Minibinder variants against a Marsarchaeota cytidyltransferase-like protein

The starting design is a helical minibinder of 70 residues, modelled with its second and fourth helices against a cytidyltransferase-like domain-containing protein from Candidatus Marsarchaeota.

Target sequence: MKSATGGTFAIIHKGHTKLFYECVKRNTNVTVGVTLFPLVEKYHPVPSFEIRSYNVKKFFITNFNIEPEIFPLKDHYGPVIFEKDYSYLITSEENLPYACEINKIRISKGFSPVTIIVVETVRAFDGRPISTTRILNGEINIDGEPLNHYVGECQW

Starting binder sequence: SEDEKLIKQIDKVMDDFENGDKTKESNAKSIEAMEKLYERAKNSKKVKKRFGEGGLEDKLVEMAKAYLKQ

Modelled complex:
């Protein structure tokens, strides 16, 4: 029995933590799909696949005392369309359409559909989603808290 | 000729991967090199004709799996 999730994980933030925790709660082996650079198009560079994969493994070991299997993603589907042994797919709200496509593909191949677990978007202090771009732009930290903008001269 | 240079660079990275020492460091360098070339190559019709539709992506997956096995 396996559970899967996936993403780029350029900076692991509170939204990713919720996603990973839902994987762990299944009490199965966990596969985390990590996108291959340059499958990710962003306004900013992302760390290499090696670094992002290492950070995911380290996060799981440090926070959950388990080691996930890492799968290199070239597309939205990953191993879940090729292997019968998956029971759960943990996804974000915005990626739910891809999860539904995965089940259509699984059924067409004679596999059982996975149980799709949707993790609600984790929002920052201002009600907008936490994102890597916002963190890199200095708007918020990894928990979605505002960064202190007061870098002032000592005139107070 | 720019595509021809790119094809030769890709061939070399692939050859170095196949014939290399298969260490975690060597495999990581191969992935990084191919990722940079892929960004330049992804829209080239000549590169797609040489390596096939999805061929570079499949090779990247192979390299990443070799790295992860370490």
């Amino acid at each position: 029995m396996k559970s899967a999730t996936g993403g780029t994980f350029a900076i692991i933030h509170k939204g990713h933590t919720k996603l990973f925790y839902e994987c762990v709660k299944r009490n199965t082996n966990v596969t985390v799909g990590v996108t291959l650079f340059p499958l990710v198009e962003k306004y900013h560079p992302v760390p290499s696949f090696e670094i992002r994969s290492y950070n995911v493994k380290k996060f799981f070991i440090t926070n959950f005392n388990i080691e996930p299997e890492i799968f290199p993603l070239k597309d939205h589907y990953g191993p879940v369309i090729f292997e019968k042994d998956y029971s759960y797919l943990i996804t974000s709200e915005e990626n739910l359409p891809y999860a539904c496509e995965i089940n259509k593909i699984r059924i067409s191949k004679g596999f059982s559909p996975v149980t799709i677990i949707v993790v609600e978007t984790v929002r920052a202090f201002d009600g907008r989603p936490i994102s890597t771009t916002r963190i890199l732009n200095g708007e918020i930290n990894i928990d979605g808290e505002p960064l202190n903008h007061y870098v002032g001269e000592c005139q107070w | 000729s720019e595509d021809e240079k790119l094809i030769k660079q890709i061939d070399k990275v692939m050859d170095d991967f196949e014939n290399g020492d298969k260490t975690k460091e060597s495999n990581a360098k191969s992935i990084e090199a191919m990722e940079k070339l892929y960004e330049r190559a992804k829209n080239s019709k000549k590169v797609k004709k040489r390596f096939g539709e999805g061929g570079l992506e499949d090779k990247l997956v192979e390299m990443a799996k070799a790295y992860l096995k370490q």

Helix 4 makes most of the contact. Binder V61, A64, K65 and L68 cover a largely nonpolar patch formed by target L36, F49, I70 and P72. Binder D58 forms a salt bridge with target K74, and binder Y67 lies against target E50. From helix 2, binder A28 meets target E50 and binder E35 meets target P38.

All structures and binding effects here come from computed models of the complex, not from measurement. Each mutant is made from, and compared with, the parent sequence, meaning the best design up to that point.

1. Y67N is predicted to hurt binding badly. In the parent sequence, binder Y67 on helix 4 rests against target E50, whereas the mutant cannot be placed on the target with confidence. Asparagine is much shorter than tyrosine and probably cannot replace the broad surface of the ring. Y67 stays.

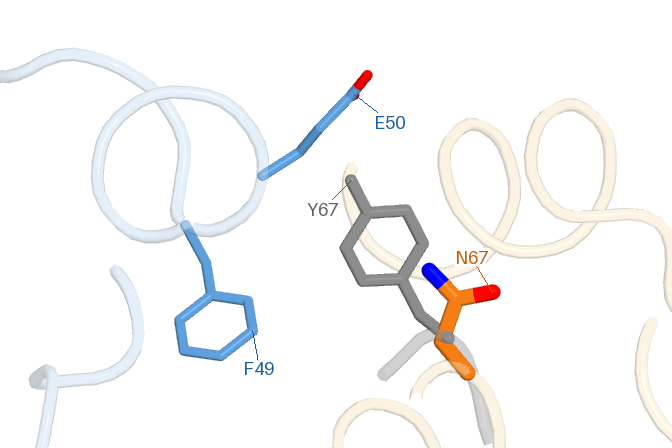
Y67N, laid onto the earlier design's pose near target F49 and E50, with the old side chain in gray, the new one in orange and target residues in blue. Only one of the repeated predictions is pictured each time, with dashes for its possible hydrogen bonds; the text counts only contacts that most of the models share.

2. With K65I, modelled engagement of the target wanes. Binder K65 lies against target P72, and no reliable docking emerges with isoleucine there. Lysine's long, flexible chain may reach the proline while keeping its charge in water, which a short, branched side chain cannot imitate. The mutation is dropped.

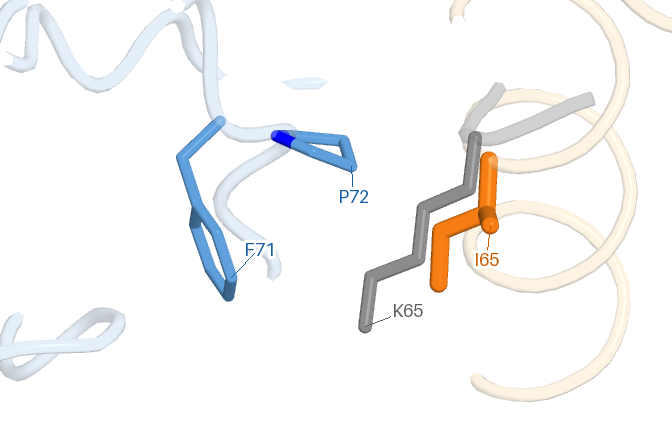
Binder K65I beside target F71 and P72.

3. Carrying Y38M, the binder is expected to bind the target less readily. Binder Y38, on helix 2, has no consistent target contact in the starting design, yet the methionine mutant lacks a dependable bound arrangement. The contacts do not explain the loss, and Y38 is retained.

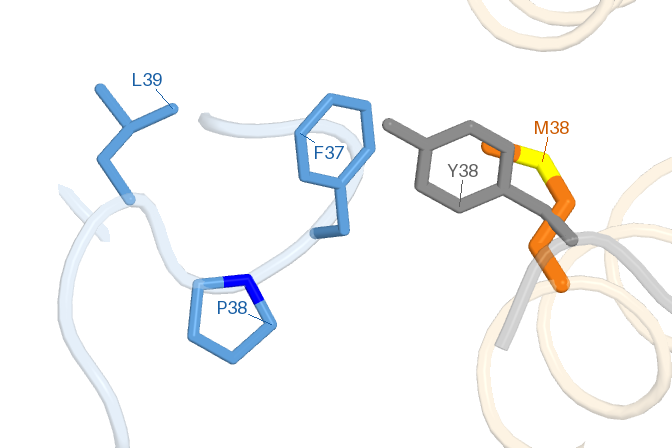
Binder Y38M with target F37, P38 and L39.

4. The E32N mutant is predicted to be a tighter binder than the parent sequence. Binder E32 on helix 2 makes no lasting contact, while N32 just grazes target S48 and E50. With so little new contact, the benefit plausibly comes from removing a negative charge near the acidic target E50. E32N is carried forward.

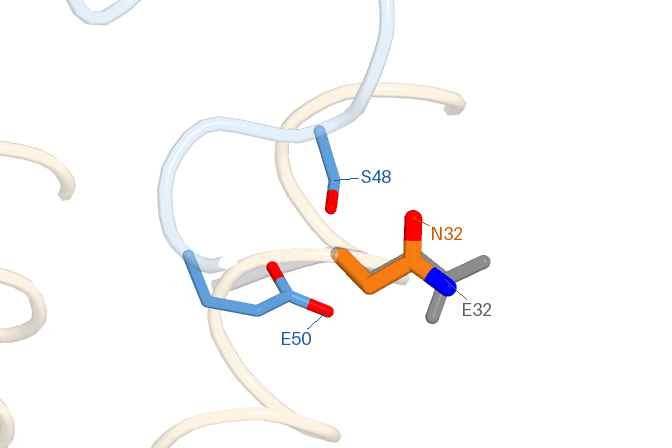
Binder E32N near target S48 and E50.

5. Predicted affinity for the L68H mutant falls sharply. Binder L68 on helix 4 nestles among target F49, I70 and P72, and with histidine the model finds no convincing placement. A rigid, polar ring is probably a poor substitute for leucine among these hydrophobic side chains. L68 stays.

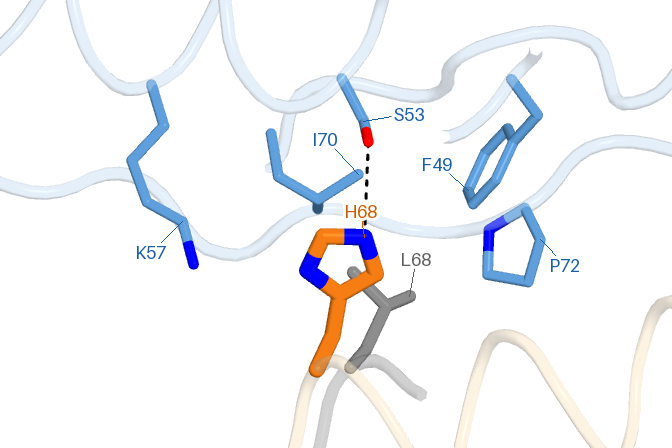
Binder L68H among target F49, S53, K57, I70 and P72.

6. V61S seems not to matter for predicted binding. Binder V61 sits against target L36 and K74, whereas serine only brushes target L36 and P72. Elsewhere, binder K65 gains contact with target F71 and binder E57 loses contact with target K74. These shifts may offset one another, and the parent sequence keeps V61.

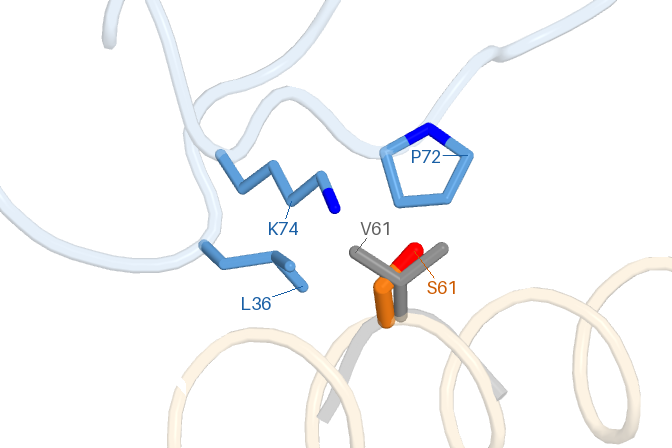
Binder V61S with target L36, P72 and K74.

7. Computed engagement of the target by the E57I mutant drops steeply. In the parent sequence, binder E57 on helix 4 lies against target F37 and K74, but the mutant has no trustworthy bound position. Isoleucine removes both reach and a negative charge near the target lysine, and either could matter. E57 is retained.

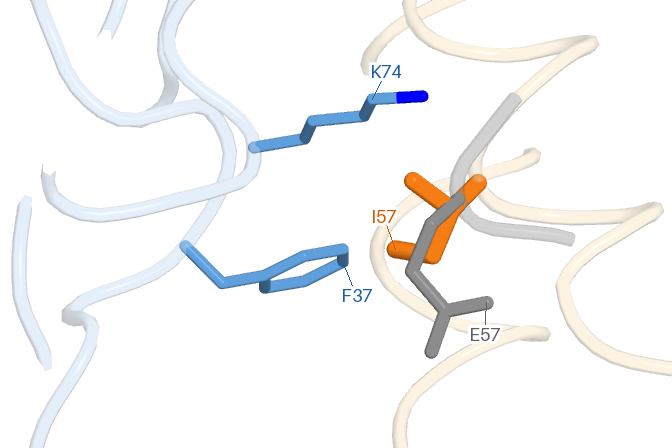
Binder E57I beside target F37 and K74.

8. With K46E, the binder is predicted to bind the target more readily. Position 46 is on binder helix 3, and neither lysine nor glutamate makes a persistent target contact there. The contacts offer no explanation, although an effect on the binder's own fold or overall charge is possible. K46E joins E32N in the parent sequence.

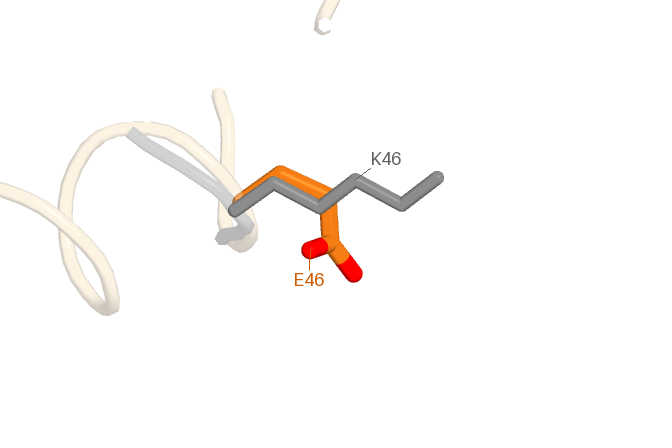
Binder K46E, with no target residue close enough to be drawn.

9. The A64G mutant is modelled as a far looser binder than the parent sequence. The methyl group of binder A64 fits against target F49 and P72, and without it the complex is no longer confidently predicted. Glycine probably leaves a gap in the nonpolar patch, and its flexibility may also destabilize helix 4. A64 stays.

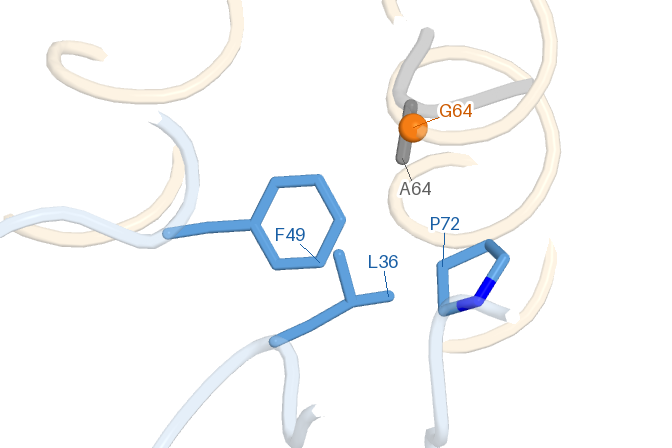
Binder A64G with target L36, F49 and P72.

10. Predicted affinity for the N32D mutant goes down. In the current parent sequence, binder N32 hydrogen bonds to target E50. Aspartate loses that bond and only skims target S48, although binder I31 gains contact with target F49. Aspartate is about the size of asparagine, so its negative charge and lack of a side-chain hydrogen bond donor are the likely causes. N32 is kept.

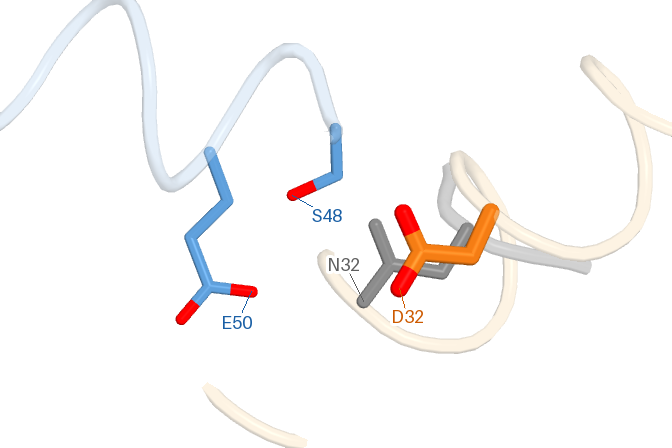
Binder N32D near target S48 and E50.

11. I31L appears to help predicted binding greatly. Binder I31 on helix 2 scarcely reaches target F49, while leucine settles against the ring. Binder E35 also gains contact with target S48 and F49, and binder E57 loses its contact with target K74. Leucine branches one carbon farther from the backbone, which may let helix 2 sit more snugly on the target. I31L is carried forward with E32N and K46E.

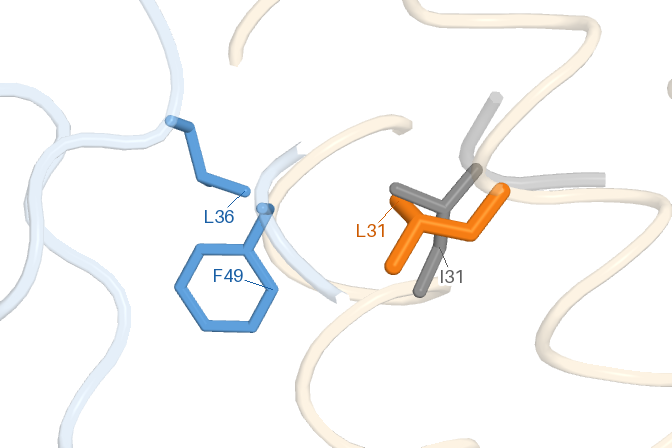
Binder I31L beside target L36 and F49.

12. With A64V, predicted engagement of the target weakens severely. Binder A64 now contacts target L36, F49 and P72, and the valine mutant yields no credible docking. Its two extra methyl groups probably do not fit in this space. Taken with the glycine result, this suggests a site closely matched to alanine, which is retained.

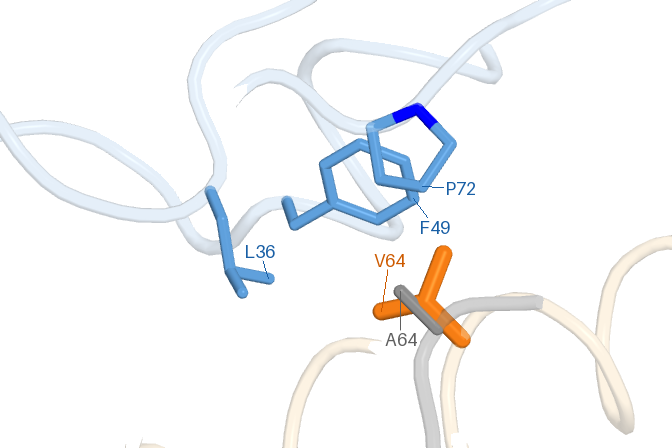
Binder A64V among target L36, F49 and P72.

13. Bearing A28K, the binder is expected to bind the target less readily. Binder A28 on helix 2 makes only light contact with target E50 in the parent sequence. Lysine lies more fully against that glutamate, but no salt bridge appears, and the hydrogen bond from binder N32 to target E50 is lost. The longer side chain may disturb its neighbour's interaction despite the complementary charge. A28 stays.

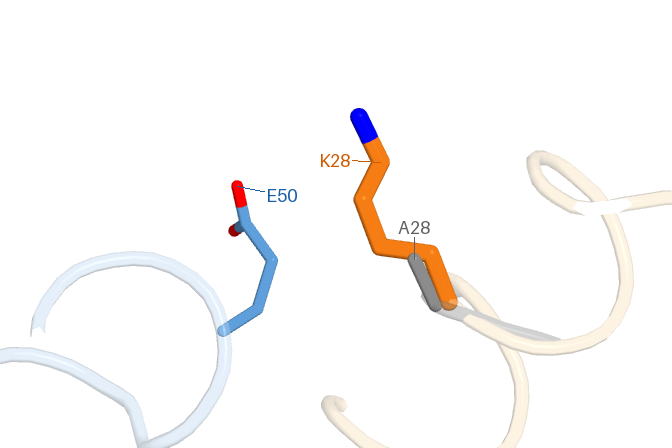
Binder A28K next to target E50.

14. The N32Y mutant is predicted to be about as tight a binder as the parent sequence. In place of the asparagine's hydrogen bond to target E50, binder Y32 makes a backbone hydrogen bond to that residue and rests on target S48. Binder L31 gains contact with target E50, as does binder E57 with target K74, but binder E35 comes close to the like charge of target E50. The position apparently has room for a large neutral residue. The parent sequence keeps N32.

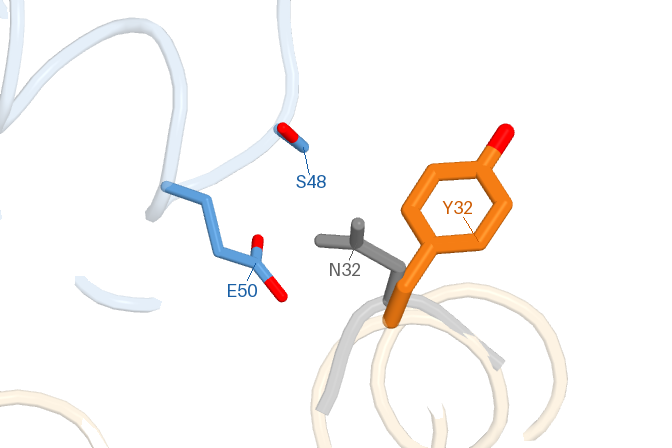
Binder N32Y with target S48 and E50.

15. Predicted affinity for the L60W mutant stays about the same. Binder L60 on helix 4 contacts target F37, and tryptophan extends to target L36 as well. Binder E57 and K65 pick up target K74 and F71 respectively, while binder E35 loses target F49. The gains along helix 4 may be balanced by the loss on helix 2, and L60 is retained.

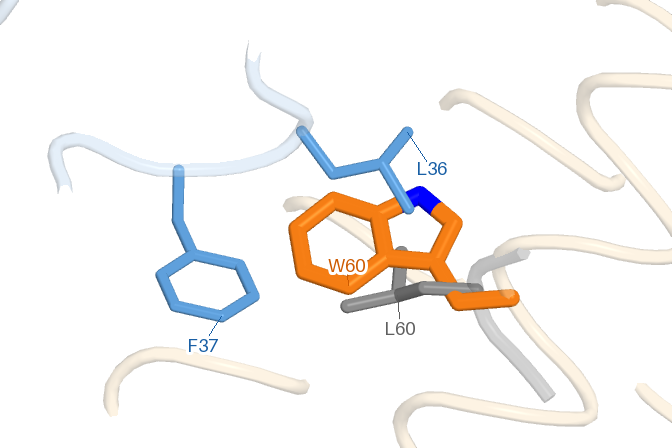
Binder L60W beside target L36 and F37.

16. E57D seems to hurt binding in the model. Both glutamate and aspartate at binder position 57 touch target F37, so the contacts do not account for the difference. Since aspartate keeps the charge and isoleucine also fares poorly, the position may depend on glutamate's length or its greater preference for a helix. E57 stays.

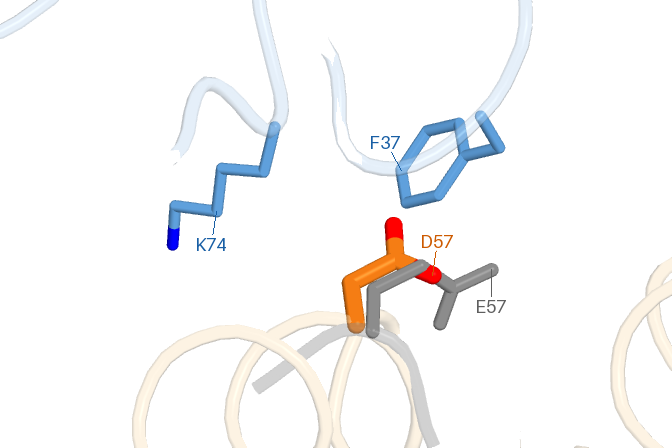
Binder E57D with target F37 and K74.

17. When N32D is made in the parent sequence that includes I31L, computed engagement of the target again wanes. Binder D32 replaces the asparagine's hydrogen bond with a backbone one to target E50, but its carboxylate sits near that glutamate. Binder E35 also approaches target E50, and binder L31 gains contact with it. Neutral tyrosine produces similar shifts without a penalty, which points to repulsion from the aspartate itself. N32 is kept.

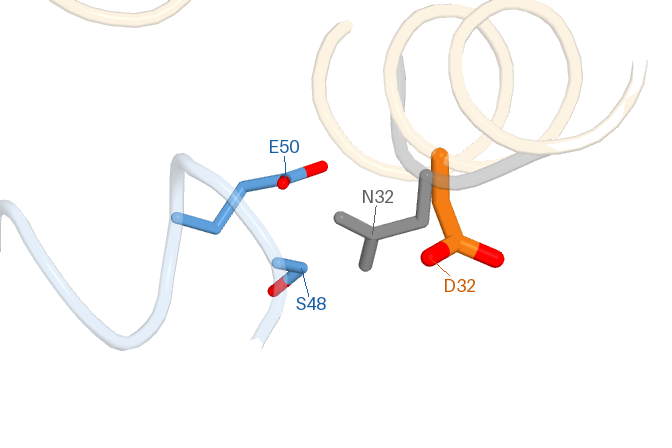
Binder N32D alongside target S48 and E50.

18. The A28N mutant is predicted to be a much looser binder than the parent sequence. Where alanine only grazes target E50, binder N28 lies against it and forms a hydrogen bond. However, binder N32 loses its own bond to target E50, and binder E35 loses contact with target S48 and F49, while binder E57 regains target K74. The new bond seems to cost helix 2 its wider fit, and the mutation is dropped.

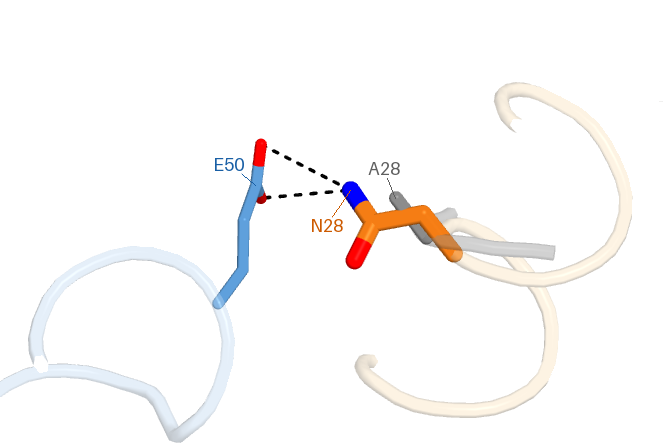
Binder A28N next to target E50.

The best design overall carries I31L, E32N and K46E. It is predicted to bind far better than the starting design, and its interface is modelled with confidence.

Final binder sequence: SEDEKLIKQIDKVMDDFENGDKTKESNAKSLNAMEKLYERAKNSKEVKKRFGEGGLEDKLVEMAKAYLKQ

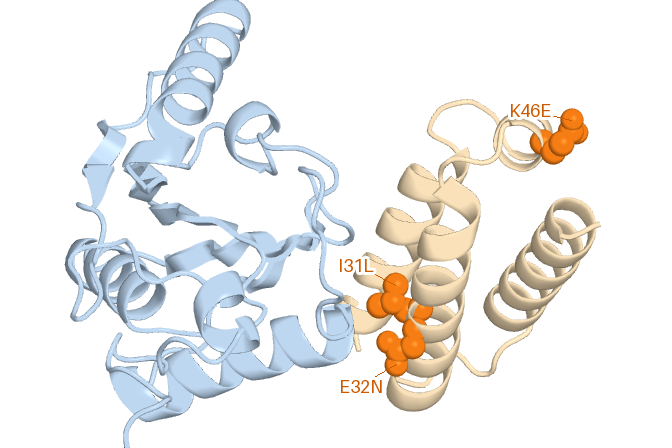
The whole final complex, with the target in pale blue, the binder in pale orange and the side chains that differ from the start as orange spheres.

The predictions favor a binder that covers target L36, F49, I70 and P72 with closely fitting nonpolar side chains. That means leucine at binder positions 31 and 68, and alanine at 64, where both glycine and valine are very costly. Around this core, they favor binder Y67 against target E50, binder K65 against target P72, and binder E57 and Y38 against target F37. In the final model, binder D58 forms a salt bridge with target K74 and binder E35 hydrogen bonds to the backbone of target F49, though neither is tested by mutation. Binder positions 60 and 61 are more forgiving, accepting tryptophan and serine respectively, and glutamate is preferred over lysine at position 46, away from the interface.

Near target E50, the models prefer a neutral residue such as asparagine or tyrosine at binder position 32 and a small alanine at 28. They argue against negative charge at 32, histidine at 68 in the nonpolar core, and side chains at 28 that gain a contact with target E50 while their neighbours lose theirs.